Designing a minibinder against a type I restriction enzyme R protein domain

A strand at the edge of a sheet offers backbone groups that need hydrogen bond partners, while an exposed nonpolar surface offers side chains that can be buried away from water. This site combined the two, so a binder faced the problem of aligning with a strand while also covering the neighbouring helices and loop. The target was a bacterial type I restriction enzyme R protein N-terminal domain-containing protein, and the binder was a 90-residue minibinder.

Target sequence: MLQRLEATLEGIVRDLVGRILLESIVENALNKRGINFERESEYTSLPGVVYNFRADFVIPDSNNTLAFIEVRKSSSRHASLYAKDKMFSAINWKGYNSNLLGVLVVDGEWTGQTLRVMANVFDYVVPIERINDLADTLYAYLYGDRSKLKWLIKFSINPIN

Starting binder sequence: RELYMAAFEDDDNIILALVVDKDTGDRVEVRVQLSDSPTATDTETFTYDGETYTIEASRDIDGNISTYVAKLYDPDGNLLVTSTQIKERR

Predicted starting complex, target first:
């Protein structure tokens, strides 16, 4: 009982630290490369076709958004749930603004199948270990030669009145 | 009621459509099986709140550009939403 309680509490603390660490790692990489951004807490919403929720990061800001970043850590038991929710979120935003570049930064346990499906929606699915390479790519996209991107995925969602 | 749809390629020859009732937040997942052709069009139906809807999905692969279109029709055959995904390899 005591050992199980300690393991449960340690798991909760580790999940909280893990999420904070991942977002801080992303933030530091963007800052190091000189990329302007707003964190989720720094803006009101990112417009979508269904929902006007907020992404973890918008670049350069929520008024003139060119890219968004979602950051997720997953255990094996939560991977498929996060995948569906994140795919819908990305399509929701990209369907409203087809110029958005969508990025998913992942850590933890993800199956290859889940990552391949996510890559049909996000322009880039990047492990946290490669965050500096992502920052270099984003910088080139934002301030340089957009022809350096290997993939672009656009959505257009047009309801009929 | 106001239905929205977002659709994308899920696997070879399968279009996954996520239909959302904007008023309730209800979601319906529909898979449309396409024939094995660079230009394919197929349909699937689903029932929601007692009514039957139709999704027509198509694929057009031309060089480095793959286009996937899904159209949502109400029970009377009226077009409600068109969802287009374009994947471009550079």
């Amino acid at each position: 009982m005591l050992q199980r309680l300690e393991a449960t509490l340690e798991g909760i603390v580790r999940d909280l630290v893990g999420r904070i660490l991942l977002e801080s790692i992303v933030e530091n990489a963007l800052n190091k490369r000189g990329i302007n951004f707003e964190r989720e807490s720094e803006y009101t919403s990112l417009p979508g076709v269904v929902y006007n929720f907020r992404a973890d990061f918008v670049i350069p800001d929520s008024n003139n958004t060119l890219a968004f970043i979602e950051v997720r850590k997953s255990s094996s038991r939560h991977a498929s749930l996060y995948a569906k929710d994140k795919m819908f979120s990305a399509i929701n935003w990209k369907g409203y603004n087809s110029n958005l570049l969508g990025v998913l930064v992942v850590d933890g346990e993800w199956t290859g199948q889940t990552l391949r499906v996510m890559a049909n929606v996000f322009d880039y699915v990047v492990p946290i270990e490669r965050i500096n390479d992502l920052a270099d790519t984003l910088y080139a996209y934002l301030y340089g030669d957009r022809s350096k991107l290997k993939w672009l995925i656009k959505f257009s969602i047009n309801p009929i009145n | 009621r106001e239905l929205y749809m977002a659709a994308f390629e899920d696997d070879d020859n399968i279009i996954l459509a996520l239909v959302v009732d904007k008023d309730t937040g209800d979601r319906v997942e529909v898979r449309v099986q396409l024939s094995d052709s660079p230009t394919a069009t197929d349909t699937e139906t689903f029932t929601y709140d007692g009514e039957t809807y139709t999704i027509e999905a198509s694929r057009d692969i031309d060089g480095n550009i793959s286009t996937y279109v899904a159209k949502l029709y109400d029970p009377d055959g009226n077009l409600l939403v068109t969802s287009t995904q374009i994947k471009e390899r550079r």

Every structure and every judgement about binding here came from computation, with nothing measured in the laboratory.

In the starting design, the binder's seventh strand, Leu80 to Glu88, ran antiparallel to the target's Leu152 to Ile160, joined through backbone hydrogen bonds. From the binder's first strand, Tyr4 lay against the target's Val49, Val50 and Pro159, Ala6 touched Ile91, and Phe8 met Met87, Ile91, Val121 and Phe155. The binder's Glu9, Gln85 and Lys87 hydrogen bonded to the target's Asn120, and its Glu29 formed a salt bridge with the target's Lys84. A script chose the mutations, and each mutant was made from the best design so far and compared with it.

The I86T mutation left the predicted likelihood of binding about the same, and Ile86 was retained. This seventh-strand position bonded to the target's Lys154 through its backbone, which threonine did as well as isoleucine. Both residues branch at the beta carbon and suit a strand, which may explain the tolerance.

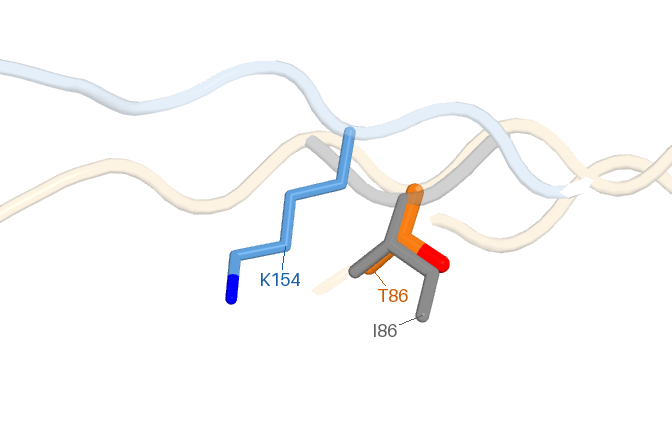
I86T beside the target's Lys154, with the old side chain in gray, the new one in orange and target residues in blue. Each close-up shows one of several predicted models, with close polar atoms joined by dashes; the description keeps to bonds found in a majority of the models.

With K22F, the design became less likely to bind, by the model, and the mutation was dropped. Lys22, in a binder loop, had only grazed the target's Val49 and Val50. An aromatic ring might seem a natural partner for valines, but the phenylalanine could not be placed with confidence, so the cause of the decline remained unclear.

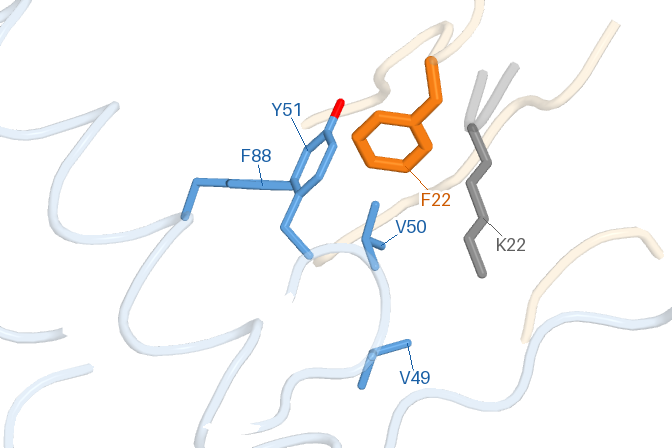
K22F with the target's Val49, Val50, Tyr51 and Phe88.

The model rated R89K about as likely to bind as its parent, so Arg89 stayed. In the loop after the binder's seventh strand, either side chain rested against the target's Trp151. Both are long and positively charged, and either can plausibly lie along an indole ring.

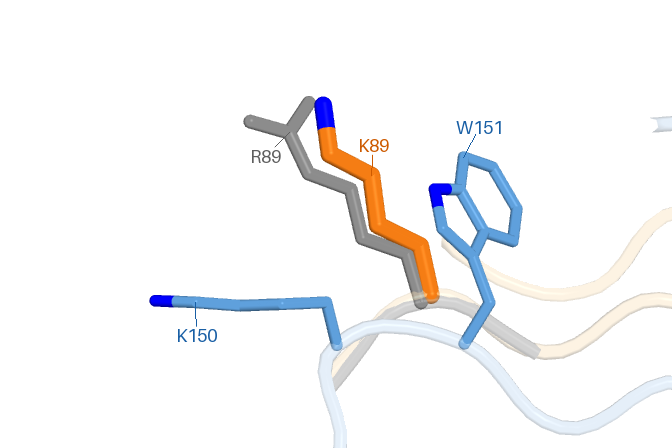
R89K near the target's Lys150 and Trp151.

A6F made the design more likely to bind, by the model, and this mutant became the best design so far. Ala6, on the binder's first strand, had reached only the target's Ile91. Phenylalanine kept that contact and extended to Val49, Val50, Phe88, Asn92 and Ile157, spanning a loop, a helix and a strand of the target. The ring probably filled a largely nonpolar space that a methyl group had left open.

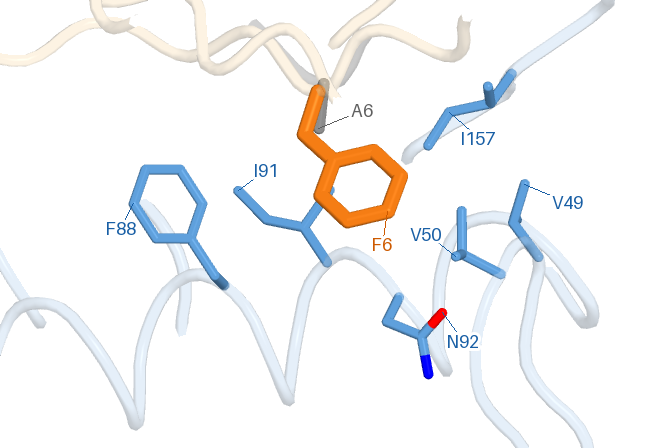
A6F among the target's Val49, Val50, Phe88, Ile91, Asn92 and Ile157.

L80I raised the predicted likelihood of binding and was carried forward alongside Phe6. At this end of the seventh strand, leucine and isoleucine made the same backbone pairing with the target's Ile160. Elsewhere, the binder's Leu16 gained contact with the target's Phe88. Isoleucine favors the extended conformation more than leucine does, so it may have steadied the strand, although the contacts did not establish this.

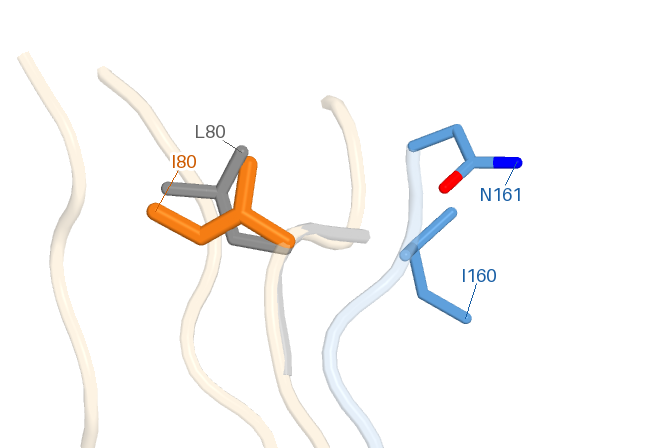
L80I next to the target's Ile160 and Asn161.

The M5F mutant was less likely to bind, by the model, and was set aside. Before and after, this first-strand residue merely brushed the target's Ile157. The differences appeared around the target's Phe88, which lost the binder's Phe8 and Leu16 and gained Val20 and Arg27. A bulky ring at position 5 may have shifted how the binder's sheet sat against the helix.

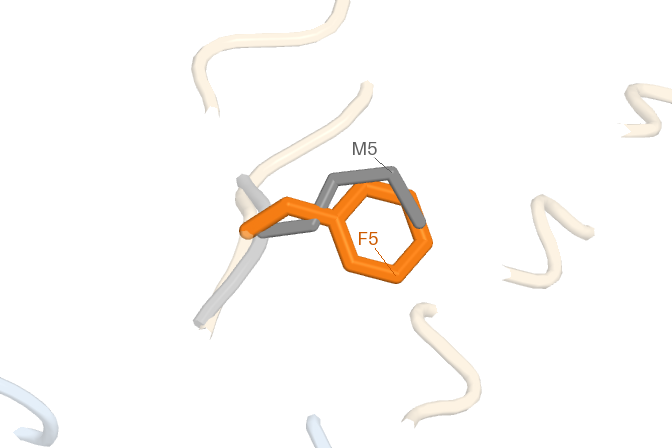
M5F, with no target residue close enough to be drawn.

By the model, F6K was far less likely to bind, and Phe6 was kept. Lysine still reached the target's Phe88, Ile91, Asn92 and Ile157, but lost Val49 and Val50, and the binder's Lys22 also parted from Val50. A charged amine is costly to bury among nonpolar groups. Taken with the alanine result, this suggested that the position needed both bulk and hydrophobic character.

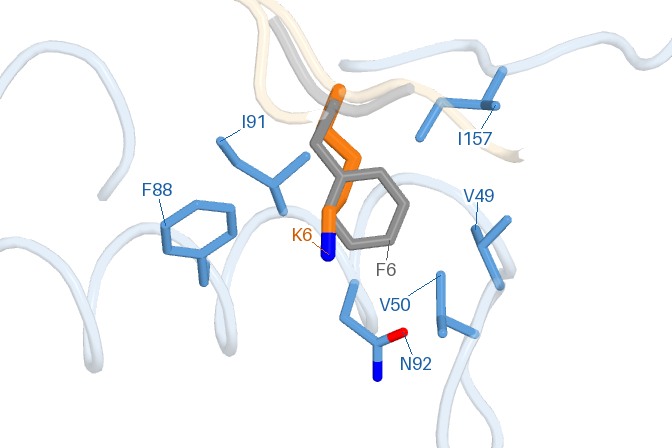
F6K with the target's Val49, Val50, Phe88, Ile91, Asn92 and Ile157.

Y4L lowered the modelled likelihood of binding and was not adopted. Leucine touched the same target residues as the first-strand tyrosine, namely Val49, Val50 and Pro159. Elsewhere, the binder's Leu16 lost the target's Phe88 and its Lys22 lost Val50. Keeping the same neighbours was not enough, perhaps because leucine fitted them differently.

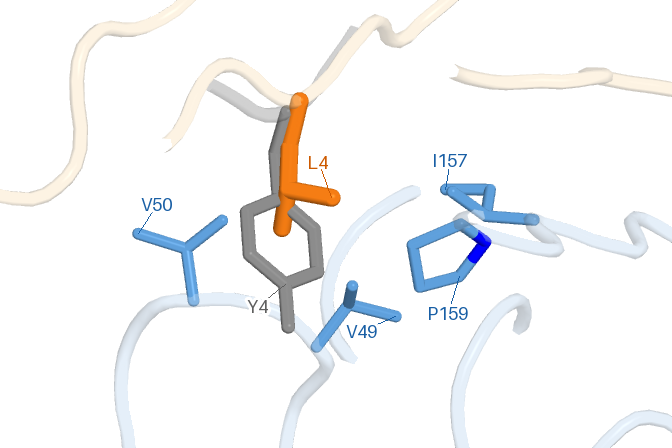
Y4L near the target's Val49, Val50, Ile157 and Pro159.

Reversing a charge with E88K made no real difference to how likely the model found binding, and the binder kept Glu88. Both residues paired with the target's Leu152 through the backbone at the end of the seventh strand. Since that bond does not involve the side chain, the charge probably mattered little.

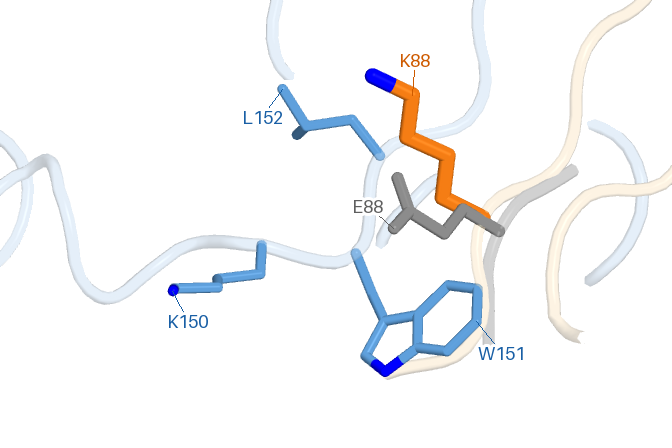
E88K beside the target's Lys150, Trp151 and Leu152.

M5I gave a mutant that was more likely to bind, by the model, and it became the best design so far. Isoleucine, like methionine, had only a glancing contact with the target's Ile157. However, the binder's Phe8 exchanged the target's Phe155 for Val117, and its Gln85 gained Ile153. The effect seemed indirect: a compact, beta-branched residue may have supported the first strand better than flexible methionine or bulky phenylalanine.

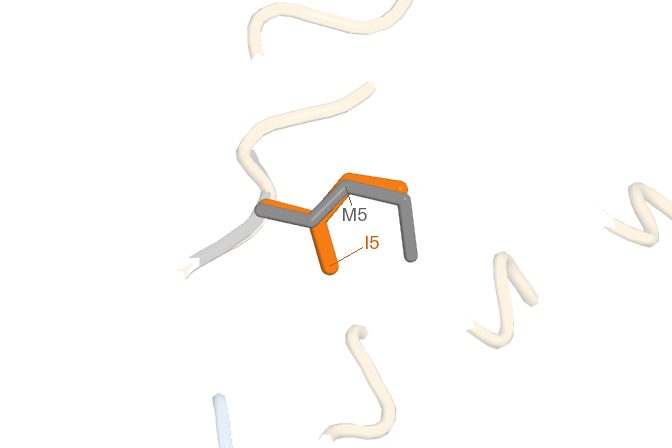
M5I, shown without target residues because none lies close enough.

After E9R, binding was predicted to be less likely, and the mutation was discarded. Glu9, on the first strand, had bonded to the target's Asn120 through its backbone. Arginine kept that bond and added one from its side chain, but the binder's Lys87 lost its own hydrogen bond to Asn120. The long, positive arginine may have displaced or repelled the lysine, so the new bond came at a price.

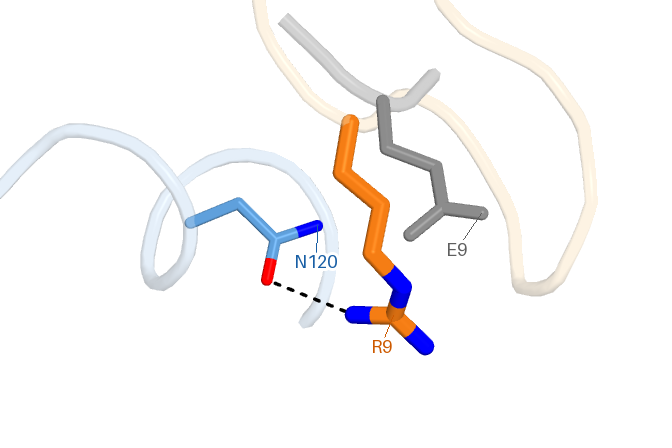
E9R with the target's Asn120.

The Y4F mutant was far less likely to bind, by the model, so Tyr4 remained. Only a hydroxyl group was removed, and the ring still lay against the target's Val49, Val50 and Pro159. The tyrosine had shown no hydrogen bond to the target, and the contacts did not account for so large a loss.

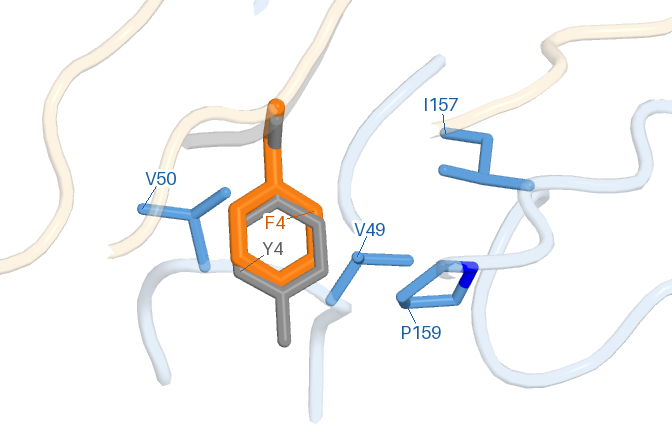
Y4F against the target's Val49, Val50, Ile157 and Pro159.

L79F reduced the predicted likelihood of binding and was left behind. In the loop before the seventh strand, both side chains touched the target's Ile160, so the larger ring found no new partner. Meanwhile, the binder's Phe8 moved from the target's Val117 back to Phe155, and its Gln85 lost Ile153. This reversed the shifts seen with M5I, though whether it caused the decline was uncertain.

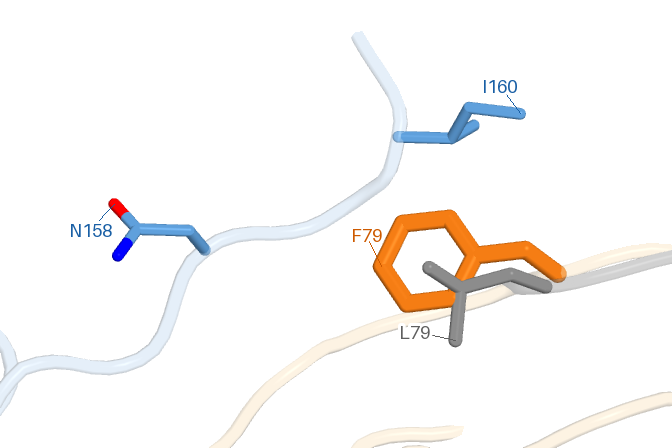
L79F near the target's Asn158 and Ile160.

With Y4Q, the model found binding far less likely, and the binder again kept Tyr4. Glutamine stayed in contact with the target's Val49 and Val50 but lost Pro159, while the binder's Phe8 lost Val117. Neither a polar amide, an aliphatic chain nor a plain ring had replaced tyrosine. Its ring and hydroxyl may have been needed together, although the hydroxyl's role was unexplained.

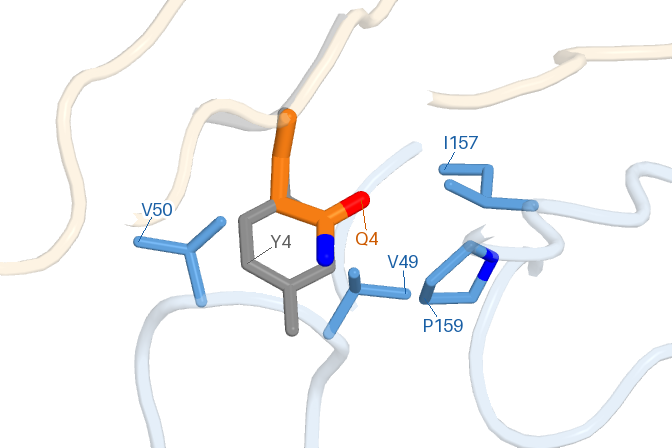
Y4Q with the target's Val49, Val50, Ile157 and Pro159.

D11S was about as likely to bind as the best design so far, by the model, and was not taken up. Aspartate and serine, both small and polar, only skimmed the target's Gln113 from the first strand. The backbone bond between the binder's Glu88 and the target's Leu152 disappeared without evident cost, suggesting some slack at that end of the pairing.

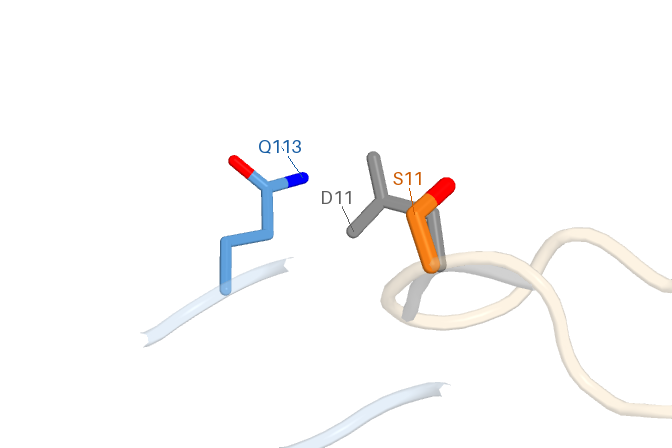
D11S beside the target's Gln113.

Shortening an acidic side chain with E9D made binding more likely, by the model, and this mutation was carried forward. Aspartate kept the backbone bond to the target's Asn120, added a side-chain hydrogen bond and nestled against that residue. Unlike arginine, it left the bond from the binder's Lys87 intact. Elsewhere, the binder's Phe8 regained the target's Phe155 and its Gln85 lost Ile153. A short acid apparently had the reach to engage Asn120 while sharing it with the lysine.

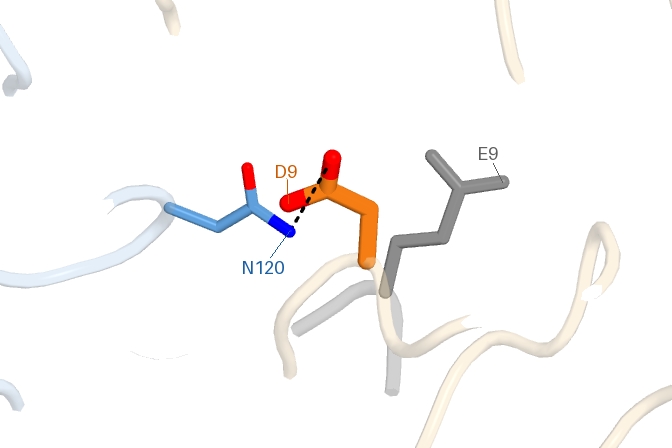
E9D with the target's Asn120.

For R27K, the predicted likelihood of binding was essentially unchanged, and Arg27 stayed. On the binder's third strand, arginine had lightly touched the target's Tyr51 and Asp85, and lysine lightly touched only Tyr51. The mutation preserved the charge at a peripheral position, where there was probably little to lose.

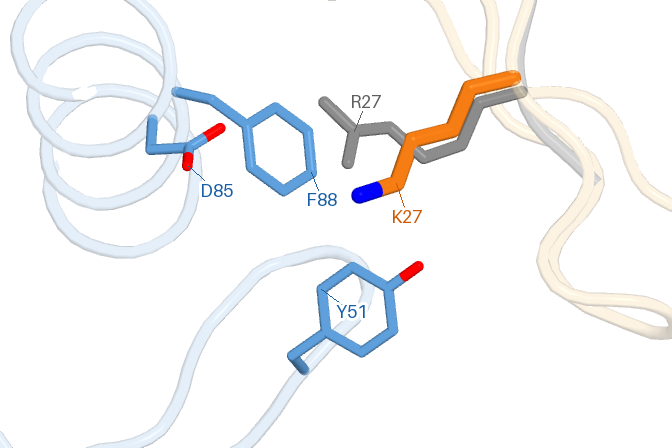
R27K near the target's Tyr51, Asp85 and Phe88.

The Q85R mutant came out less likely to bind, by the model, and Gln85 was retained. From the seventh strand, arginine kept glutamine's hydrogen bond to the backbone of the target's Asn120 and its contact with Phe155, and added Ile153. The binder's Leu16 gained the target's Lys84, but its Phe8 lost Phe155. The larger, charged side chain may have crowded this partly nonpolar region.

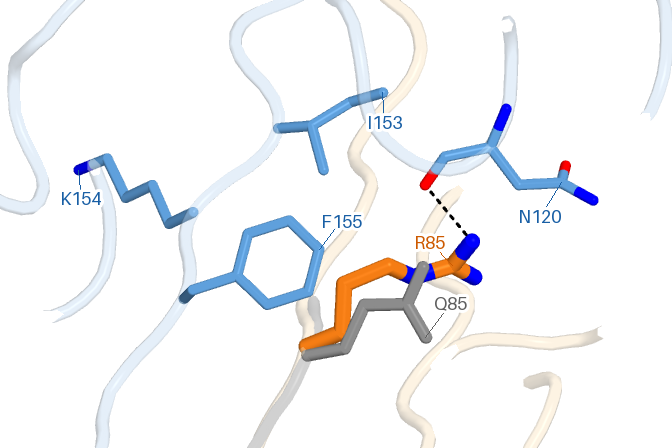
Q85R among the target's Asn120, Ile153, Lys154 and Phe155.

The best design overall was therefore the E9D mutant, which also carried A6F, L80I and M5I. By the model, it was far more likely to bind than the starting design, and its interface was predicted with confidence.

Final binder sequence: RELYIFAFDDDDNIILALVVDKDTGDRVEVRVQLSDSPTATDTETFTYDGETYTIEASRDIDGNISTYVAKLYDPDGNLIVTSTQIKERR

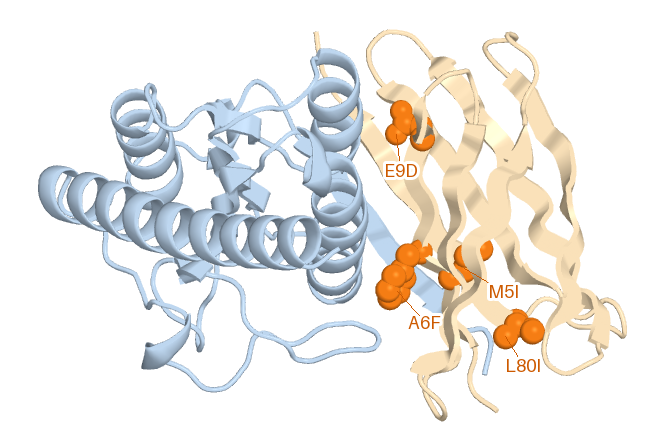
The final complex, with the target in pale blue, the binder in pale orange and side chains that differ from the start as orange spheres.

The predictions favored a binder that paired a strand with the target's Leu152 to Ile160, using the backbone of binder positions 80, 82, 84, 86 and 88. Side chains at 86 and 88 tolerated the changes tried, while isoleucine was preferred to leucine at 80. Beside that pairing, the binder's first strand supplied the aromatic residues: tyrosine specifically at 4, against the target's Val49, Val50 and Pro159, and a large hydrophobic ring at 6, between those valines and Phe88, Ile91 and Ile157. Phe8, which was never varied, covered the adjoining nonpolar surface. Isoleucine was favored at 5 despite making almost no contact.

Around the target's Asn120, the predictions favored a short acid at binder position 9 and glutamine at 85, with Lys87 keeping its hydrogen bond. They argued against arginine at 9 or 85, lysine at 6, any of the tested replacements for Tyr4, and phenylalanine at 5, 22 or 79. Added bulk was favored only where it met a broad, mostly nonpolar surface of the target.